The target is a PilN domain-containing protein from Kluyvera intermedia.

Target sequence: MSQQLAERVQQRNAQRLQSAQLRQRQAGRQKTQAWSSRLTQLAEKLPAPAWLTALSYRDGVLSLTGTLTQFSAFSILDEGFASVADFLSGQAEKIQRDSEGLWLFEYQLREDVGYETP

Starting minibinder: GLIIDPSPNYFQIDLSRESKLEFAKRVFGLTELTEEEYHIVSKALIKETAKEMIVILEKLEKEEEKKKALN

In silico complex, binder last:
């Protein structure tokens, strides 16, 4: 009797682990498929005086590097990026003027992972 | 370019002026760009790269699933 109960508990724990693993894989596929929409939205939020020179993603952080012809365009870009779905409000890591008079920026957006991990 | 590492789920997209010129030459047949054209090309390059990235990432995820199933 106690052996049968222990086996049932172990089987339920194994089923919970399998279900959590499946949900993680499905969430990963959904995030991959969502990247086209995310990148398109980011591209549409750029004002005319701003453009990206690099974009990278690692460990839930999207890092954007780019150039502004006018510093005033940064506030438009900052507000626009705050409206992109699936990301928490971002912030500039660096804004500096280069020798050619352009403003170089580095900006980070952290992915909003509102789901509880299994 | 486009760099993708499925573990830890990393990607990088090169949006330099050289990459934009190469894209414009290949897709639009343009060898030079005005500043206005750079802006348009920048948006087009991001959108096309996003489509390419999705295809590559989905393929890599399927390869990882096959690898796990064989082990």
């Amino acid at each position: 009797m106690s052996q049968q109960l222990a086996e049932r508990v172990q089987q339920r724990n194994a089923q919970r682990l399998q279900s959590a693993q499946l949900r993680q894989r499905q969430a990963g596929r959904q995030k991959t498929q969502a990247w086209s929409s995310r990148l398109t939205q980011l591209a549409e939020k750029l004002p005319a005086p701003a453009w990206l020179t690099a974009l990278s993603y690692r460990d839930g952080v999207l890092s954007l590097t780019g150039t502004l012809t006018q510093f005033s365009a940064f506030s438009i870009l900052d507000e626009g990026f705050a409206s992109v779905a699936d990301f928490l409000s971002g912030q500039a890591e660096k804004i500096q003027r280069d020798s050619e008079g352009l403003w170089l920026f580095e900006y980070q957006l952290r992915e909003d992972v509102g789901y509880e991990t299994p | 370019g486009l760099i993708i590492d499925p573990s830890p789920n990393y990607f990088q997209i090169d949006l330099s002026r050289e990459s934009k010129l190469e894209f414009a030459k290949r897709v639009f047949g343009l060898t030079e760009l005005t500043e206005e054209e750079y802006h348009i090309v920048s948006k087009a390059l991001i959108k096309e790269t996003a489509k390419e990235m999705i295809v590559i990432l989905e393929k890599l995820e399927k390869e990882e699933e096959k690898k796990k199933a064989l082990n």

Every structure and binding outcome here is a computed prediction, and nothing has been measured.

The first trial swaps Ile54→Tyr in the binder's second helix, where isoleucine rests against target Thr32, Gln33 and Ser36. Predicted binding is about the same, so the starting design remains the parent, the design on which new swaps are made. Tyrosine keeps target Thr32 and Gln33 but leaves Ser36, suggesting that the site tolerates a ring without rewarding it.

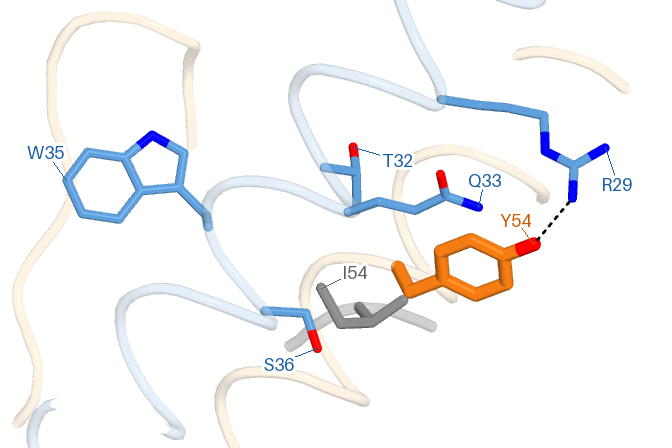
Ile54→Tyr near target Thr32, Gln33 and Ser36, with the old side chain gray, the new one orange and target residues blue. Dashes in these pictures mark polar contacts in a single prediction; a bond that most other predictions lack is treated as absent in the text.

Next come Phe11→Tyr and Leu57→Tyr. Phe11, on the binder's second strand, nestles among target Trp35, Leu55 and Tyr57 and pairs with the Tyr57 backbone, while the binder's helical Leu57 touches target Thr32. The variant is predicted to bind more weakly and is dropped. It has no reliable modelled placement, though burying a hydroxyl in Phe11's greasy site could be costly.

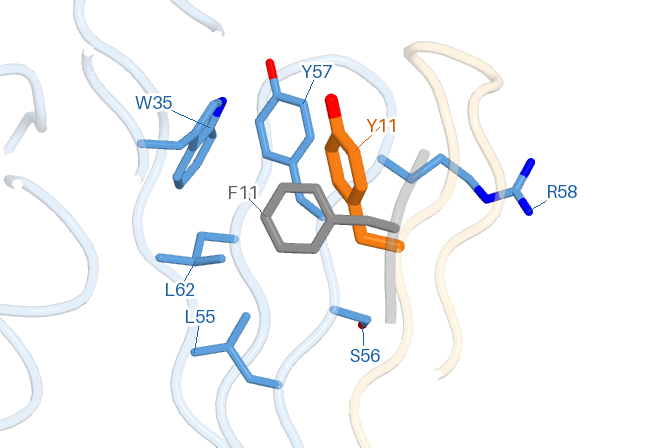
Phe11→Tyr, overlaid on the parent's pose, near target Trp35, Leu55 and Tyr57.

Phe11→Tyr returns with Leu15→Pro, His39→Asn and Ile54→Arg. The binder's loop residue Leu15 touches target Leu52 and Thr53 and hydrogen-bonds to the Thr53 backbone; its helical His39 meets target Ala48. Weaker binding is predicted again, and the parent stays. The pose is too uncertain to read, but proline lacks a backbone NH and might disturb the loop's pairing.

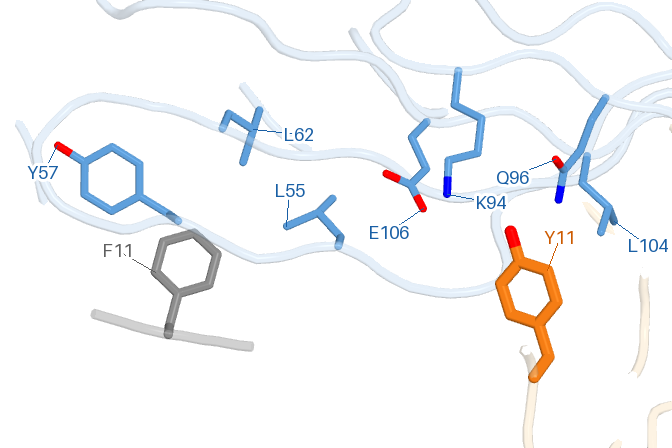
Phe11→Tyr, overlaid on the parent's pose, near target Leu55, Tyr57 and Leu62.

Another trial combines Asn9→Val, Phe11→Gln, Leu15→Asn and Glu65→Gln. The binder's loop residue Asn9 only grazes target residues 57 to 59, and its helical Glu65 forms a salt bridge with target Arg29. This set is also predicted to bind more weakly and is discarded. No dependable pose emerges, although making both Phe11 and Leu15 polar plausibly sacrifices hydrophobic burial.

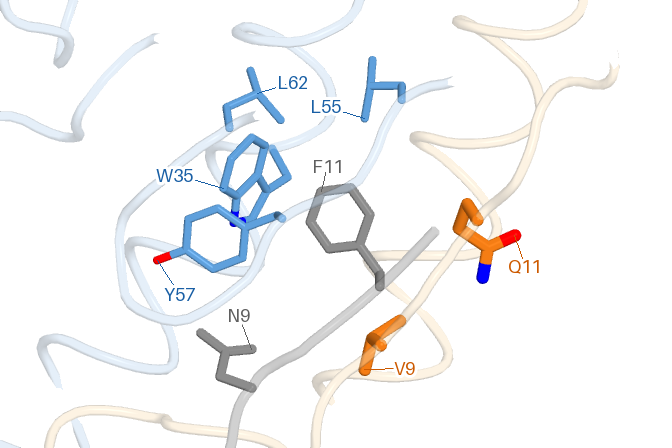
Phe11→Gln and Asn9→Val, overlaid on the parent's pose, with target Trp35, Leu55 and Tyr57.

Glu35→Tyr changes a residue in the binder's second helix that just brushes target Trp51. The design is predicted to bind far more tightly and becomes the parent. Tyrosine lies against target Trp51, Thr69 and Leu102, and binder Lys20 and Tyr38 now close around Trp51 too. A broad ring probably covers this largely nonpolar patch much better than a carboxylate can.

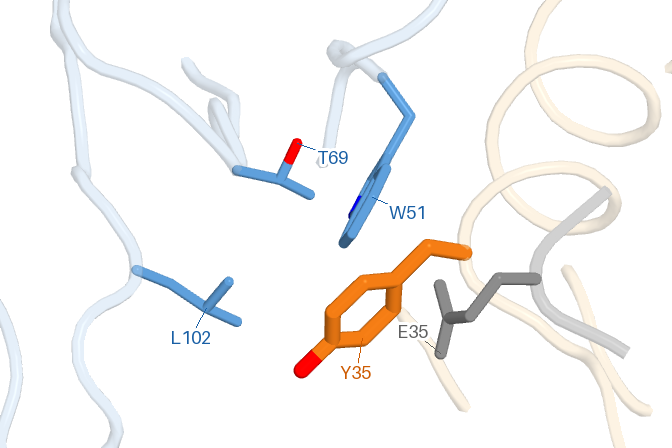
Glu35→Tyr beside target Trp51, Thr69 and Leu102.

Phe11→Asn is then tried with Tyr35→Phe, Tyr38→Arg and Met53→Leu. In the binder's second helix, both tyrosines touch target Trp51, and Met53 touches target Trp35 and Leu39. The prediction is for far weaker binding, so none is kept. The new Phe35 and Arg38 still reach target Trp51, but the binder shifts, its Asn11 leaves the hydrophobic site, and its Ile13 loses a backbone bond to target Leu55. A loosened strand may explain much of the loss.

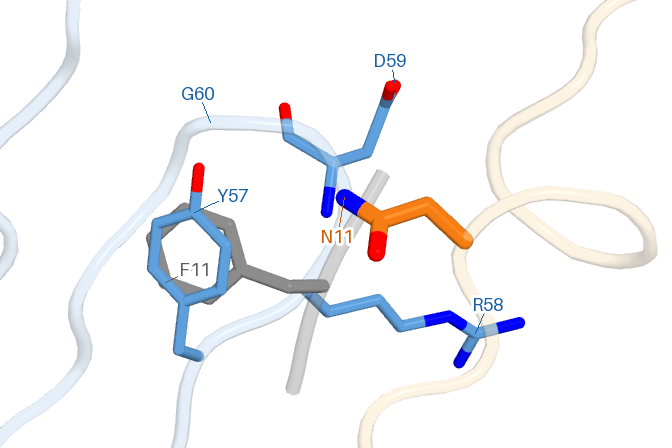
Phe11→Asn near target Tyr57, Arg58 and Asp59, with the parent overlaid on the new pose.

Leu2→Met alters a first-strand residue with no lasting target contact, while Glu61→Met replaces a second-helix residue that hydrogen-bonds to target Thr32. Predicted binding hardly moves, and the parent stands. Met61 only skims target Gly28, Arg29 and Thr32, so that hydrogen bond seems dispensable here.

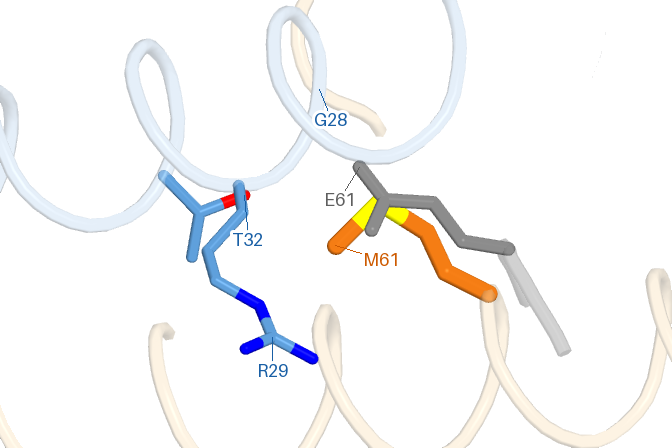
Glu61→Met beside target Gly28, Arg29 and Thr32.

Pro8→Arg, at a loop position glancing off target Asp59, is paired with Phe11→Asn in the strand. The pair is predicted to bind more weakly and is set aside. Arg8 finds no steady partner. Asn11 preserves the backbone bond to target Tyr57 but loses the ring's packing, which suggests that strand pairing cannot substitute for filling this site.

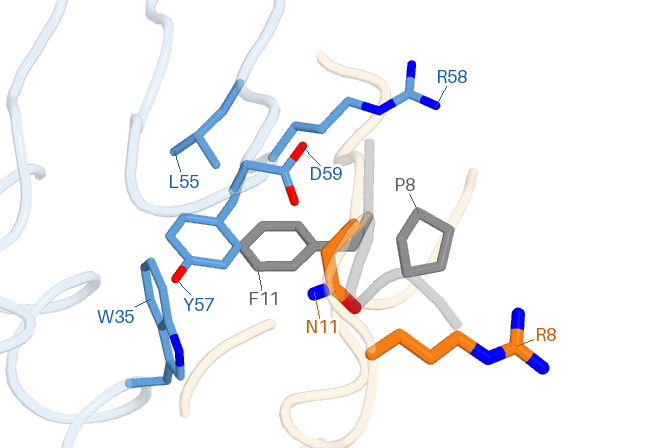
Phe11→Asn and Pro8→Arg with target Trp35, Leu55, Tyr57 and Asp59.

The next swaps are Lys20→Val and Lys68→Glu. Lys20, in the binder's first helix, leans on target Trp51 and hydrogen-bonds to the Leu52 backbone; Lys68, late in its second helix, has no stable contact. Tighter binding is predicted, and both swaps enter the parent. Val20 loses touch with the target, whereas Glu68 forms a salt bridge with target Arg25. That charge match is the likelier benefit, though neither swap is tested alone.

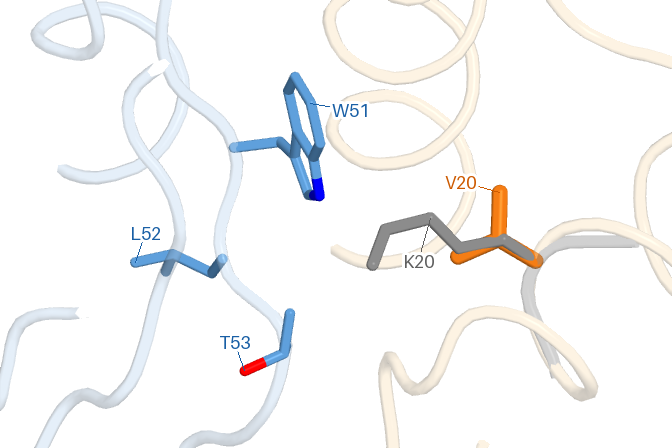
Lys20→Val near target Trp51, Leu52 and Thr53.

Asn9→Thr, Ile13→Ser, Ile46→Met and Glu58→Tyr follow. In this parent, Asn9 pairs with the target's Asp59 backbone, and Ile13 both pairs with and presses against target Leu55. On the binder's second helix, Ile46 touches target Leu39 and Ala43, and Glu58 hydrogen-bonds to target Gln33. The variant is predicted to bind more weakly and goes no further. Met46 and Tyr58 find packing partners, but Thr9 loses its backbone bond, Ser13 retains only its own, and binder Phe11 loosens from target Trp35 and Tyr57. Thinner packing along the strand is a plausible cause.

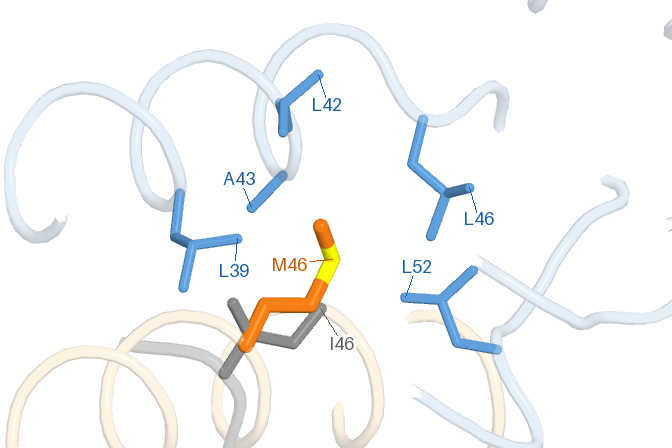
Ile46→Met among target Leu39, Leu42, Ala43 and Leu52.

Charges change with Asn9→Asp, Gln12→Glu, Ile54→Glu and Glu68→Lys. The binder's strand residue Gln12 sits against target Ser56, Ile54 against the target helix, and Glu68 opposite target Arg25. Binding is predicted to weaken, leaving the parent in place. Asp9 gains a salt bridge to target Lys31, but the Arg25 bridge disappears and binder Glu54 misses target Thr32. Those losses may outweigh the gain.

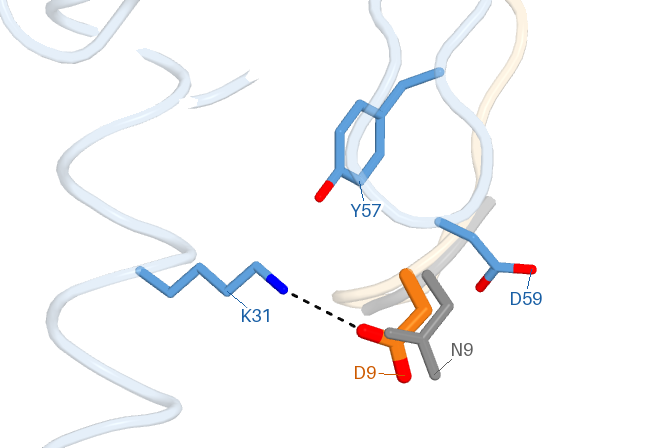
Asn9→Asp near target Lys31, Tyr57 and Asp59.

On its own, Glu61→Phe replaces a side chain that lies along target Arg29 and hydrogen-bonds to Thr32. It is predicted to bind more weakly and is not retained. The ring keeps only the Arg29 contact. Since methionine gave up the same hydrogen bond without evident cost, the rigid ring's fit may be the trouble in this parent.

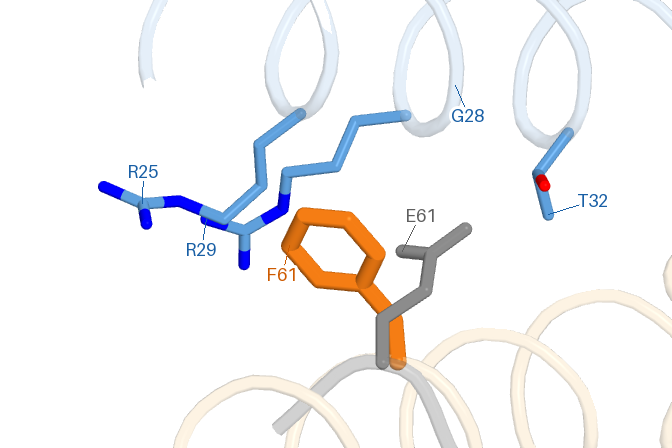
Glu61→Phe beside target Arg25, Gly28, Arg29 and Thr32.

Asn9→Ser, Leu15→Val, Lys43→Tyr and Glu61→Met arrive together. The binder's helical Lys43 touches target Ala43 and bridges to Glu44, while its Leu15 reaches target Leu52 and Thr53. Predicted binding is weaker, and the parent holds. Tyr43 spreads over target Thr40, Ala43 and Glu44, but binder positions 43 and 47 both lose their salt bridges to Glu44, and Val15 falls short of target Leu52. Either loss could contribute.

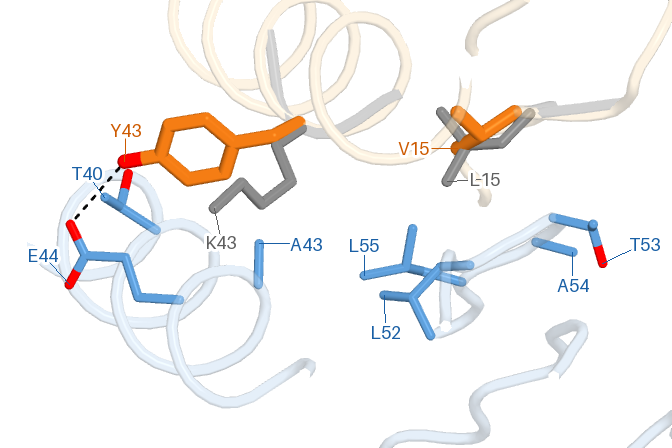
Leu15→Val and Lys43→Tyr with target Ala43, Glu44, Leu52 and Thr53.

Ile13→Glu and Glu58→Pro replace the binder's contacts with target Leu55 and Gln33, respectively. This variant is predicted to bind far more weakly and is rejected. Glu13 still meets target Leu55, but Pro58 makes no lasting contact, and binder Asn9 loses its backbone bond. A charge beside a hydrophobic surface and a proline within a helix are both likely liabilities.

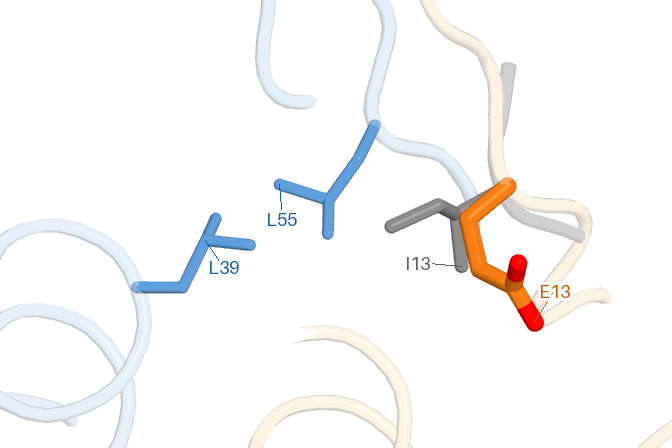
Ile13→Glu beside target Leu39 and Leu55.

Leu15→Asp alone changes the loop residue that covers target Leu52 and pairs with Thr53. Far weaker binding is predicted, so leucine stays. Aspartate still touches target Thr53 but loses the backbone bond and the Leu52 contact. A short, charged side chain appears poorly suited to holding the loop against this nonpolar spot.

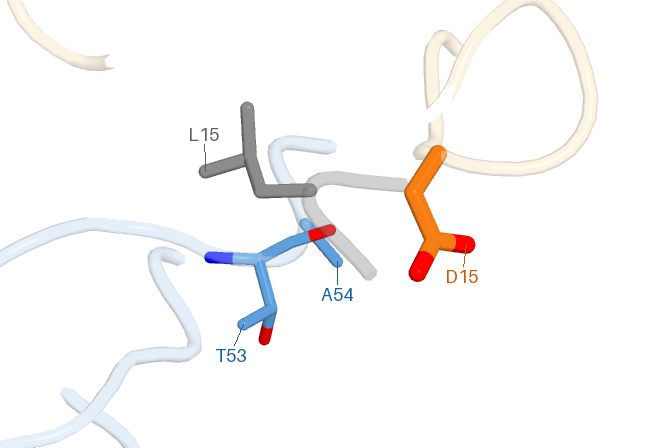
Leu15→Asp near target Thr53 and Ala54, with the parent overlaid on the new pose.

With Tyr35→Ile, the residue in play is the one touching target Trp51, Thr69 and Leu102. The design is predicted to bind more weakly, and tyrosine remains. Isoleucine scarcely reaches Trp51, implying that the patch needs a ring's length and flat face as well as hydrophobicity.

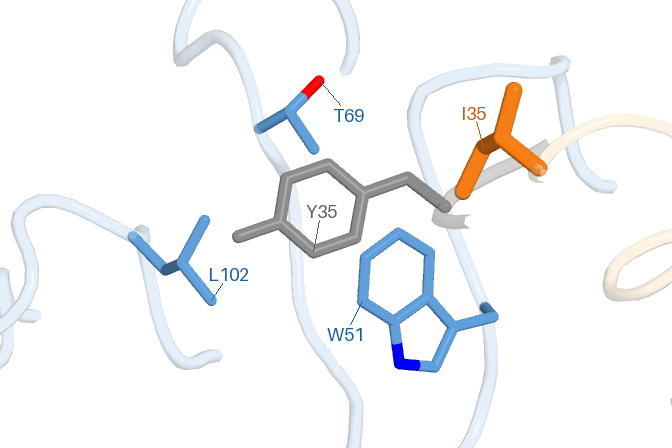
Tyr35→Ile beside target Trp51, Thr69 and Leu102.

Gln12→Glu and Glu61→Phe alter the binder's contacts with target Ser56 and with Arg29 and Thr32. Predicted binding comes out weaker, and neither is adopted. Glu12 still touches target Ser56, and Phe61 rests on target Arg29 and Thr32 without the hydrogen bond. Phenylalanine alone gave a similar result, so Glu12 need not be responsible.

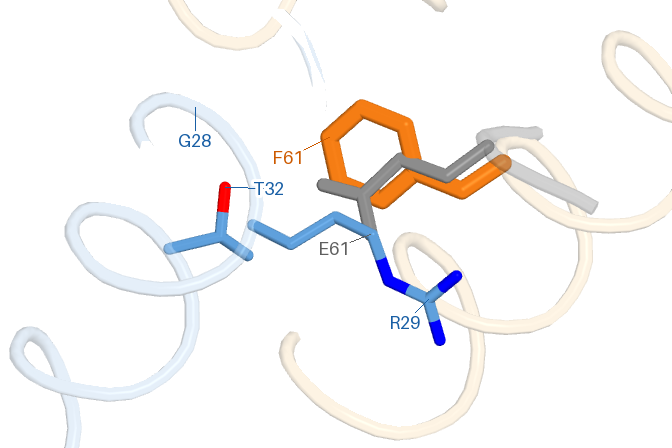
Glu61→Phe beside target Gly28, Arg29 and Thr32.

Glu61→Phe appears again with Pro8→Leu, Val20→Lys and Leu57→Met. In the parent, Pro8 brushes target Lys31 and Tyr57, Val20 has no steady partner, and Leu57 touches target Thr32. The combination is predicted to bind more tightly and becomes the parent. Leu8 settles against target Lys31 and Thr32, and Lys20 regains target Trp51 and the Leu52 backbone. Met57 keeps target Thr32, while Phe61 covers target Gly28 and Arg29. The other swaps may offset or accommodate the phenylalanine, but none can be credited individually.

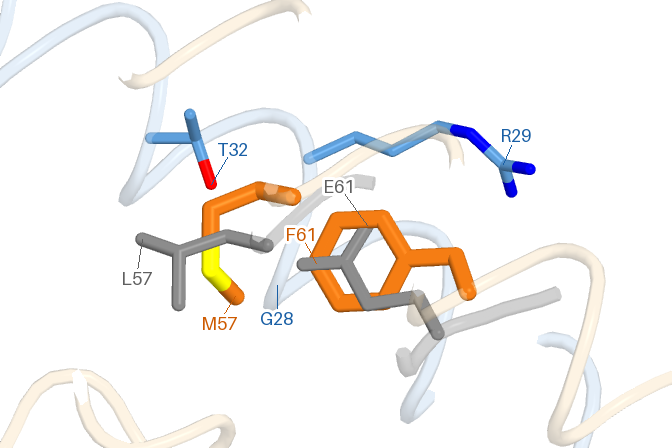
Glu61→Phe and Leu57→Met beside target Gly28, Arg29 and Thr32.

Tyr10→Pro, Gln12→Glu, Ser42→Asn and Glu68→Arg are tried together. The binder's strand residues Tyr10 and Gln12 touch target Arg58 and Ser56. Its helical Ser42 meets target Trp51 and the Leu52 backbone, and its Glu68 engages target Gln21 and Arg25. The variant is predicted to bind more weakly and is dropped. Asn42 adds a hydrogen bond to the target's Ala50 backbone, but Arg68 loses the salt bridge. Charge reversal and a proline in the strand are both reasonable suspects.

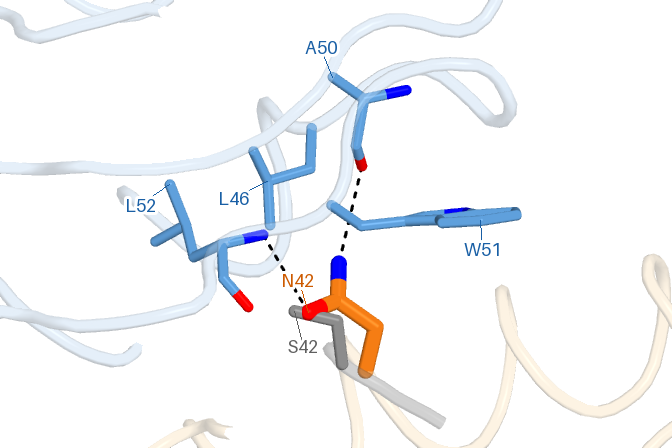
Ser42→Asn near target Ala50, Trp51 and Leu52.

The best design overall carries Pro8→Leu, Glu35→Tyr, Leu57→Met, Glu61→Phe and Lys68→Glu. It is predicted to bind far more tightly than the start, with a confidently modelled interface.

Final sequence: GLIIDPSLNYFQIDLSRESKLEFAKRVFGLTELTYEEYHIVSKALIKETAKEMIVIMEKLFKEEEKKEALN

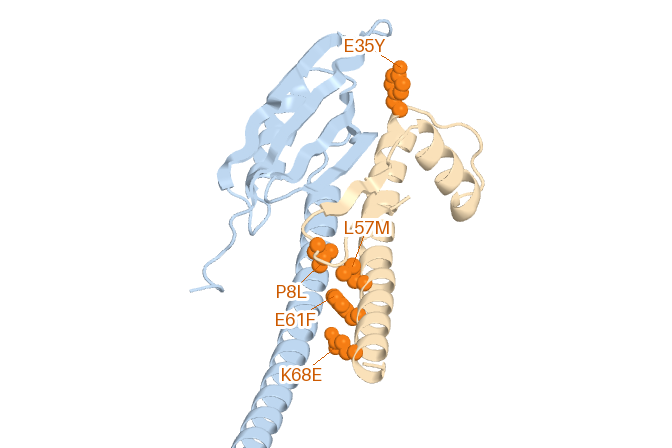
The final complex, with the target pale blue, the binder pale orange and side chains that differ from the start as orange spheres.

Against this target, the predictions favor a binder whose strand and flanking loops pair with the target backbone from Thr53 to Asp59, supported by hydrophobic side chains. Binder Phe11 and Ile13 cover the surface around target Trp35, Leu39 and Leu55, and binder Leu15 reaches target Leu52. The clearest single gain is a tyrosine at binder position 35 against target Trp51, which binder Lys20, Tyr38 and Ser42 also surround.

Along the binder's second helix, the favored design places nonpolar Ile46, Ala50 and Met53 over target Leu39, a positive Lys47 by target Glu44, and glutamates at 58, 65 and 68 facing target Arg29 and Arg25. Binder position 54 accepts isoleucine or tyrosine, while phenylalanine at 61 shows no benefit on its own. The predictions argue against aspartate at binder position 15 or losing the ring at 35. Less directly, through combined swaps, they also discourage polar replacements at 11 and 13, positive charge at 68, and proline within the pairing strand or second helix.